# Fitting a minibinder to PqqD

A tyrosine on a β-strand stood out in the site studied here, with a minibinder's chain running along its backbone and a helix lying against it. It belonged to the target, coenzyme PQQ synthesis protein D (PqqD) from Bacillales. All structures and binding outcomes below were computed, with no affinity measurements behind them.

Target sequence: MTNVYLAEQQITQSPDSIVSDMNGEKVMFSIASGKYYNLGLIGGRIWELIATPTTARELVEKLLQEYNVSRTACEEQVDAFLRRLHQESLIEVRNLEAHR

Starting binder: MEYEIYIMKSLPKNEEIGEEIKERLEKILGEKIDYVYDENDILVLIIKRKGRPYVIKILFFENLTVDEIVKRVLILFEFAVKFDPILEKRLKQ

Modelled complex:
Amino acid sequence: MTNVYLAEQQITQSPDSIVSDMNGEKVMFSIASGKYYNLGLIGGRIWELIATPTTARELVEKLLQEYNVSRTACEEQVDAFLRRLHQESLIEVRNLEAHR
Amino acid sequence: MEYEIYIMKSLPKNEEIGEEIKERLEKILGEKIDYVYDENDILVLIIKRKGRPYVIKILFFENLTVDEIVKRVLILFEFAVKFDPILEKRLKQ
Repeated sequence: MTNVYLAEQQITQSPDSIVSDMNGEKVMFSIASGKYYNLGLIGGRIWELIATPTTARELVEKLLQEYNVSRTACEEQVDAFLRRLHQESLIEVRNLEAHR
Repeated sequence: MEYEIYIMKSLPKNEEIGEEIKERLEKILGEKIDYVYDENDILVLIIKRKGRPYVIKILFFENLTVDEIVKRVLILFEFAVKFDPILEKRLKQ
């Protein structure tokens, strides 16, 4: 089940990561967490896309244009990936509903 | 220090796949490797190099083969082994 909460919030990278691109895969050290990460190809692409504030919906639409995946699978996996990044303090999440 | 591989989709809990990944990496690295599944059914590899444990968690988004997973583990391990001594020197200062 897709997490609607994250689908509508803006997500950006947290600062203080050292990133290296190794054949299209992102390998990263986070100063804040003290951990090393391999985000892979699609995860690395998501990382690039959230260099500017974006929503999970926008991420899914972009990934569907770039990769051969079903919408349902993409939504579930983007949600799970973003939740894990949030748990690791690698992203910042902001609510867009302040005035609509 | 923990080393995580974020590949959007978690591996299903599967002892045969875990064992194959372990075997492949042991052949390549020449080191004994252990694995466990943690409380979230995430595959965790433990690779020792010069007495130091490197704990690598495997999550992935795409349908990866065992070969592709092994490659990503090797890339992360190479990076961490290279970077840890540099970071350690700075922190001892």

That tyrosine was Tyr36. The binder's N-terminal segment paired with the backbone of target Tyr36 and Asn38, while its second helix covered target Met22, Val27 and Phe29. Each mutant was made from the best design so far, the incumbent, and compared with it.

## E62F and F83L

Binder Glu62 touched target Ile42, and binder Phe83 lay against target Phe29 and Tyr36. The E62F/F83L form was predicted to grip about as tightly as the incumbent and was not kept. Both replacements retained those contacts, adding target Gln77 and Ile18 respectively, so neither original side chain seemed essential.

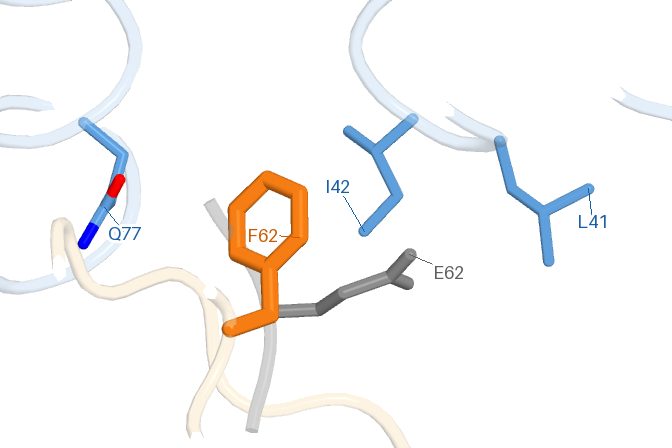
E62F beside target Leu41, Ile42 and Gln77, with the old side chain gray, the new one orange and target residues blue. In every panel, a dashed line is a polar contact in that particular model; the description keeps to bonds found in a majority of the models.

## F60H and F83Y

Binder Phe60 had no lasting target contact, whereas Phe83 met the target's Phe29 and Tyr36. With F60H and F83Y, computed binding came out weaker, and the incumbent stayed. No reliable complex emerged. Added polarity at either position may have been unwelcome.

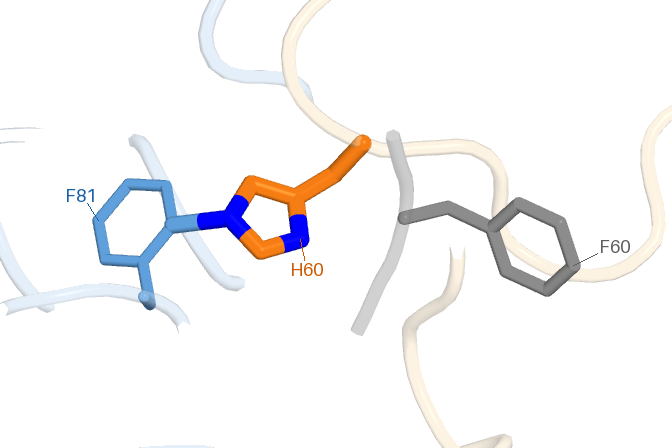
F60H near target Phe81.

## R72H and A80M

Binder Arg72 formed a salt bridge with target Glu25, and binder Ala80 touched target Tyr36. In the model, this mutant seemed to bind about as strongly as the incumbent, which remained. The histidine hydrogen-bonded to Glu25, perhaps compensating for the salt bridge, and the methionine still met Tyr36.

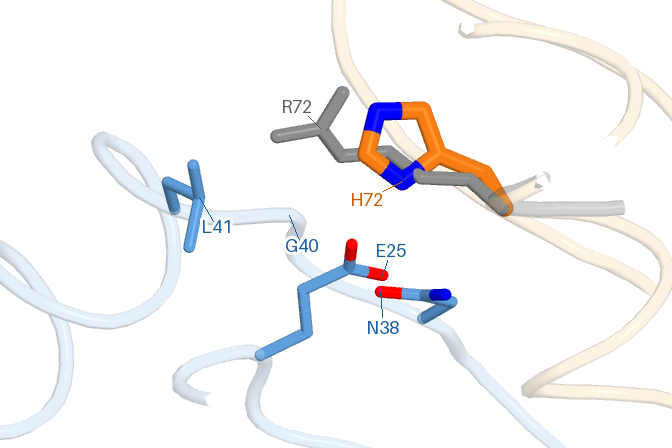
R72H with target Glu25, Asn38, Gly40 and Leu41.

## E62V and F79I

Binder Glu62 rested on target Ile42, while binder Phe79 spanned target Ser20, Val27, Met28 and Tyr36. Introducing E62V and F79I gave looser predicted binding, and both were dropped. The binder could not be placed with confidence. Isoleucine possibly covered less of the sheet than the ring had.

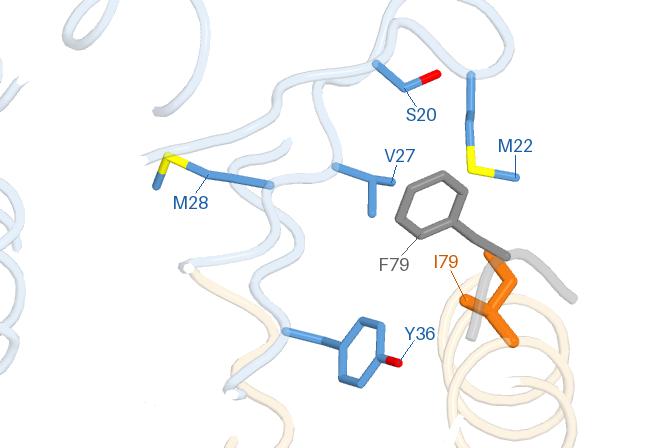
F79I among target Ser20, Met22, Val27, Met28 and Tyr36.

## E4N and L76Y

Binder Glu4 made salt bridges with target Lys35 and Arg84, and binder Leu76 lay over target Tyr36, Tyr37 and Asn38. With E4N and L76Y, predicted affinity fell, leaving the incumbent in place. The geometry was uncertain, and either lost charge or added bulk could have been responsible.

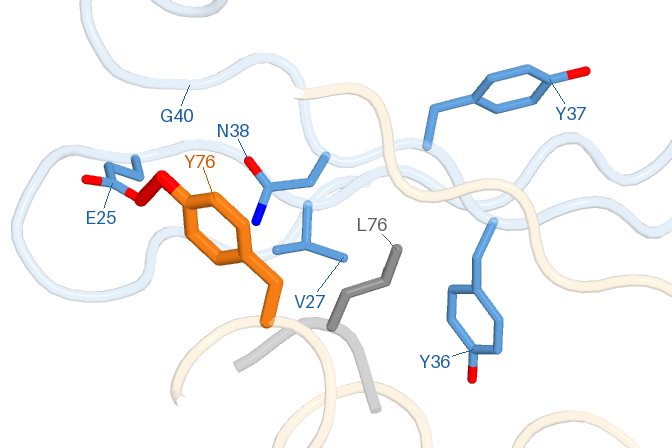
L76Y near target Val27, Tyr36, Tyr37 and Asn38.

## F79K and F83S

The binder's Phe79 and Phe83 together covered target Val27, Phe29 and Tyr36. The F79K/F83S form was expected to grip less tightly and was discarded. No dependable arrangement was found, plausibly because polar side chains now faced a largely hydrophobic patch.

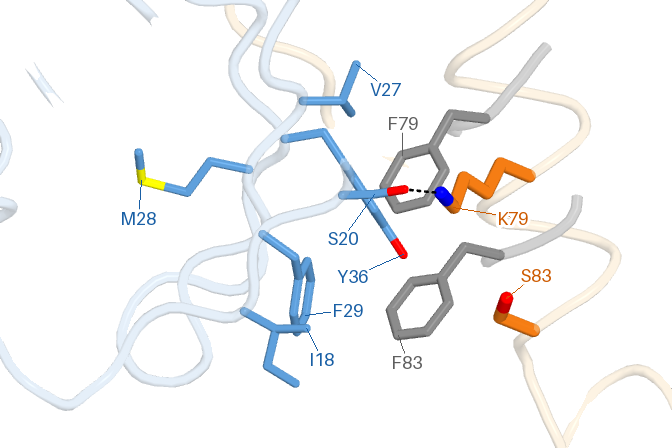
F79K and F83S opposite target Ile18, Val27, Phe29 and Tyr36.

## E62D and L76N

Binder Glu62 contacted target Ile42, and binder Leu76 sat on the target's Tyr36 strand. With E62D and L76N, modelled binding came out weaker, so neither was retained. The complex was poorly defined. Asparagine may have been too polar for the space leucine had filled.

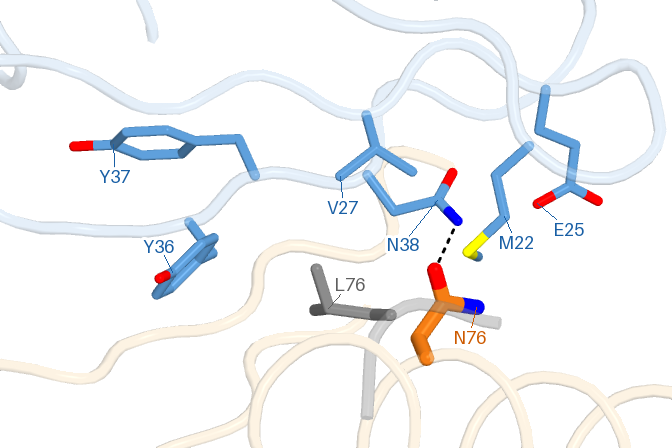
L76N beside target Val27, Tyr36, Tyr37 and Asn38.

## E62D and L76F

The same binder residues, facing target Ile42 and the Tyr36 strand, became aspartate and phenylalanine. This mutant appeared in the prediction to bind less strongly than the incumbent and was set aside. It yielded no trustworthy placement. The ring might have crowded the strand, although E62D could have contributed both here and in the preceding mutant.

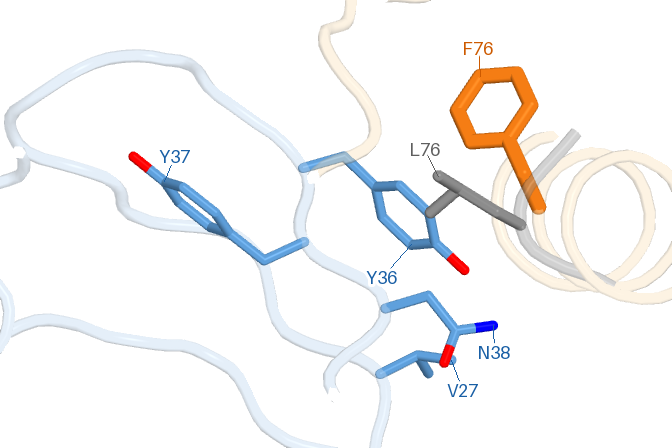
L76F with target Val27, Tyr36, Tyr37 and Asn38.

## M8P and R72I

Binder Met8 nestled among target Ile46, Gln77, Val78 and Phe81, while binder Arg72 paired with target Glu25. Introducing M8P and R72I loosened predicted binding, and the incumbent stood. The new contacts could not be established. Proline might have distorted the loop, and isoleucine offered the glutamate no polar partner.

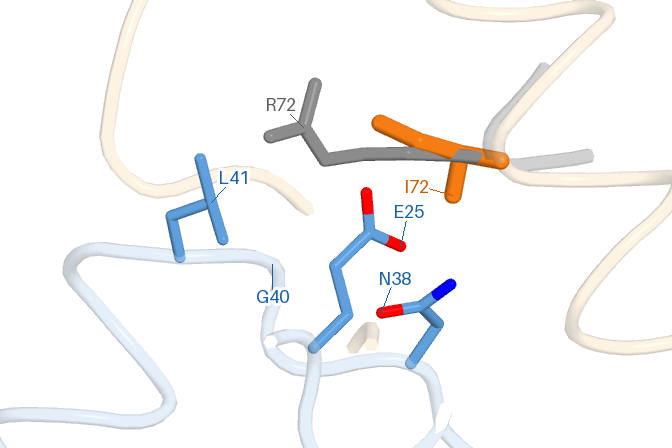
R72I near target Glu25, Asn38, Gly40 and Leu41.

## Y6F and K57V

Binder Tyr6 lay against target Tyr37, Leu39 and Phe81 and hydrogen-bonded to Arg84 and Glu88. Binder Lys57 sat near the like charge of target Arg84. With Y6F and K57V, predicted affinity rose greatly, and this mutant became the incumbent.

The interface had reorganized. Binder Val55, Val57 and Leu59, on the third strand, now made the backbone hydrogen bonds to target Tyr36 and Asn38. Val57 also touched target Lys35 and Tyr37, while binder Phe6 made only a backbone hydrogen bond to target Gln77. Losing the hydroxyl may have released the N-terminal segment, while valine, which suits β-strands, removed a charge repulsion. Neither change was tested alone.

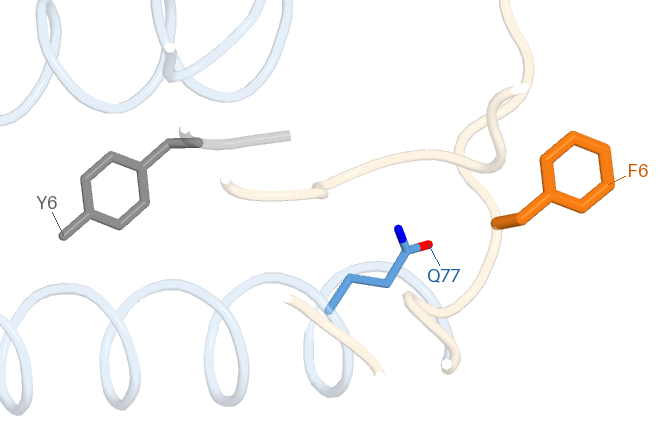
Y6F near target Gln77, with the old binder laid onto the new pose.

## S10E and L59Y

Binder Ser10 made no persistent contact, while binder Leu59 fitted among target Tyr37, Leu39, Phe81 and Arg84. The S10E/L59Y form was predicted to grip far less tightly and was rejected. The tyrosine reached target Leu85 but left Tyr37, and binder Phe61 lost target Ile46 and Gln77. The larger ring probably disturbed the neighboring fit.

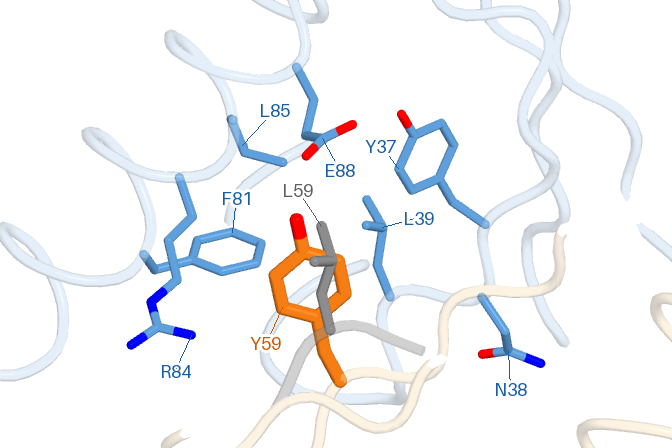
L59Y among target Tyr37, Leu39, Phe81, Arg84 and Leu85.

## E4P and F6G

Binder Glu4 now only grazed target Asn68, and binder Phe6 had its backbone hydrogen bond to target Gln77. With E4P and F6G, computed binding came out about equal, and the incumbent was retained. Glycine preserved that bond and proline found no steady partner, suggesting that these side chains now mattered little.

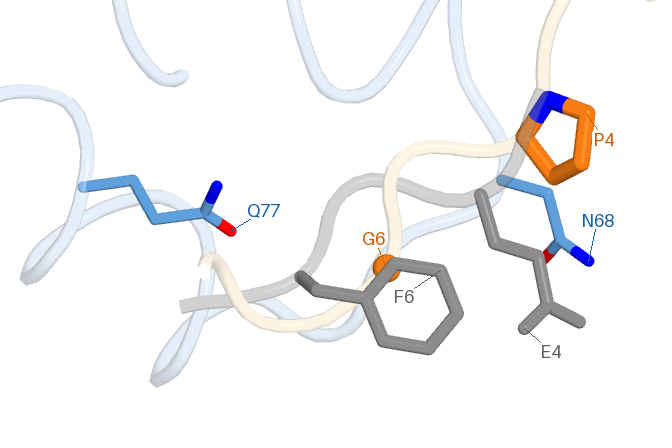
F6G and E4P with target Asn68 and Gln77.

## I56M and A80W

Binder Ile56 brushed target Tyr36, and binder Ala80 rested against it. This mutant seemed, by computation, to bind less strongly than the incumbent and was not adopted. Both replacements met Tyr36 much as before, but binder Val57 lost target Lys35 and binder Leu59 lost target Tyr37. The bulky tryptophan may have nudged the strand aside.

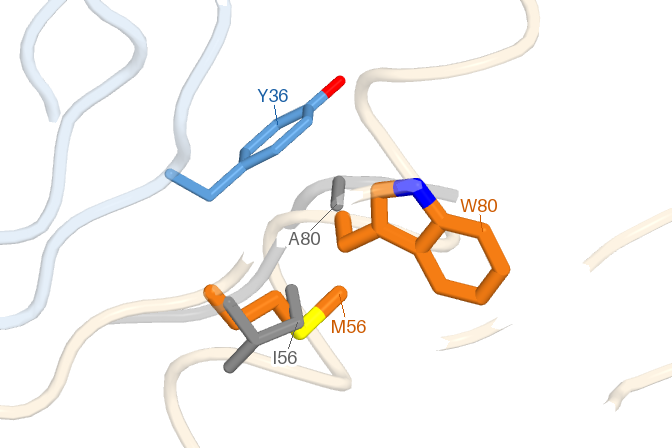
A80W and I56M around target Tyr36.

## M8I and F79I

Binder Met8 no longer had a stable contact, whereas binder Phe79 covered target Ser20, Met22, Val27, Met28 and Tyr36. Introducing M8I and F79I gave much looser predicted binding, and neither was kept. Binder Ile8 reached target Glu76, but Ile79 held only target Met22 and Val27, and backbone hydrogen bonds from binder Phe61 and Arg72 vanished. The ring's broad coverage was probably the main loss.

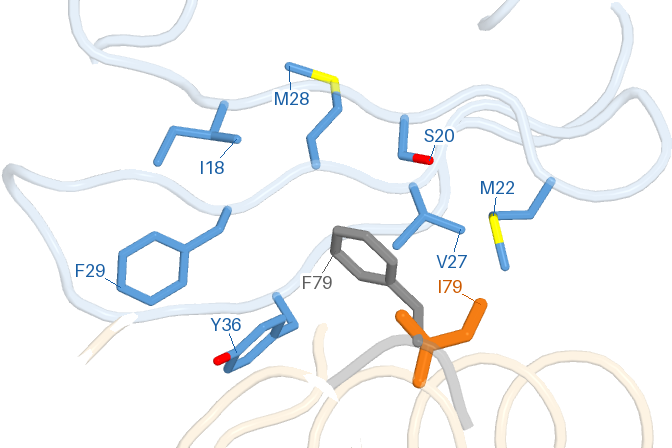
F79I facing target Ser20, Met22, Val27, Met28 and Tyr36.

## V55I and I75Q

Binder Val55 touched target Lys35 and paired with Tyr36, while binder Ile75 leaned on target Met22. With V55I and I75Q, modelled affinity fell, and the incumbent held. Binder Ile55 kept the valine's contacts, but Gln75 merely skimmed target Met22 and its neighbors, and binder Phe61 and Arg72 lost backbone hydrogen bonds. Poorer hydrophobic packing was a plausible cause.

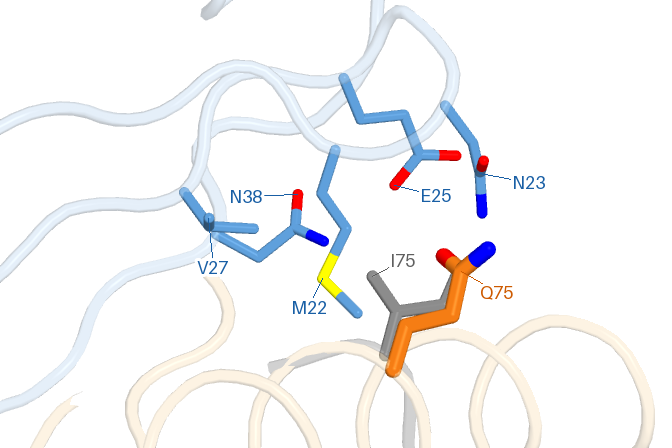
I75Q near target Met22, Asn23, Glu25, Val27 and Asn38.

## D41Q and V57Y

Binder Asp41 formed a salt bridge with target Arg84, and binder Val57 lay against target Lys35 and Tyr37. The D41Q/V57Y form was computed to grip far less tightly and was abandoned. Although the tyrosine hydrogen-bonded to Lys35, the salt bridge disappeared, the binder shifted, and its Leu59 came unpaired from target Asn38. Both lost charge and crowding could have contributed.

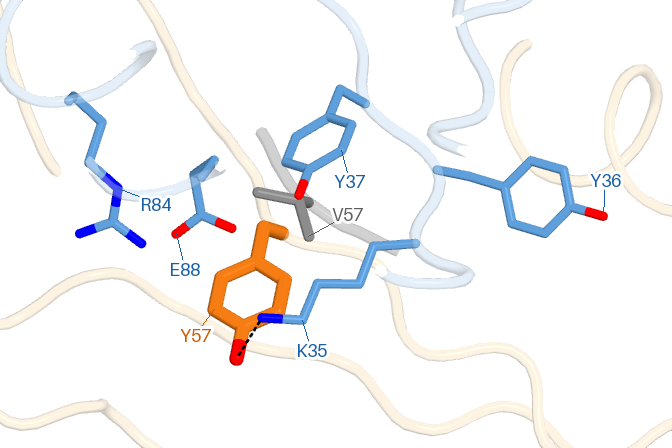
V57Y with target Lys35, Tyr36, Tyr37, Arg84 and Glu88.

## I7Q and I56L

Binder Ile7 touched target Gln77 and made a backbone hydrogen bond to it, while binder Ile56 scarcely reached target Tyr36. With I7Q and I56L, predicted binding came out stronger, making this mutant the incumbent. Binder Leu56 now packed against Tyr36, though Gln7 had no steady contact and binder Leu59 lost target Tyr37. Leucine, branching farther from the backbone, may have fitted the ring better, but the two changes were not separated.

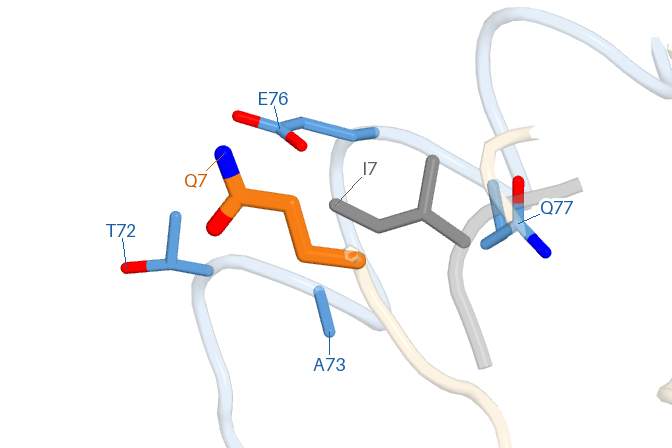
I7Q beside target Thr72, Ala73, Glu76 and Gln77.

## The resulting design

The best design carried Y6F, I7Q, I56L and K57V. Its interface was modelled with confidence, and its predicted binding was far stronger than the starting binder's.

Final binder: MEYEIFQMKSLPKNEEIGEEIKERLEKILGEKIDYVYDENDILVLIIKRKGRPYVLVILFFENLTVDEIVKRVLILFEFAVKFDPILEKRLKQ

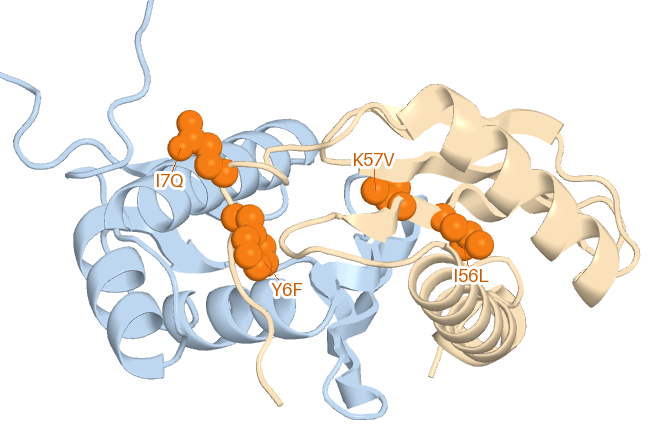
The final complex, with the target pale blue, the binder pale orange and side chains that differ from the start as orange spheres.

## What PqqD asked of a binder

The predictions favored a binder strand paired with target Tyr36 and Asn38, carrying modest aliphatic side chains: Val55, Leu56, Val57 and Leu59. Beyond it, binder Phe61 lay among the target's helical residues Ile42, Ile46, Val78 and Phe81, while the binder's acidic Glu39 and Asp41 complemented target Arg84.

On the binder's helix, the models favored a broad aromatic ring at 79, aliphatic residues at 75 and 76, and a hydrogen-bonding partner for target Glu25 at 72. Position 80 accepted alanine and, in the starting arrangement, methionine.

Because changes came in pairs, the cautions remained inferences. The predictions argued against tyrosine at binder positions 57 and 59, tryptophan at 80, rings at 76, polar residues at 75 or 76, loss of the ring at 79, and positive charge beside target Arg84.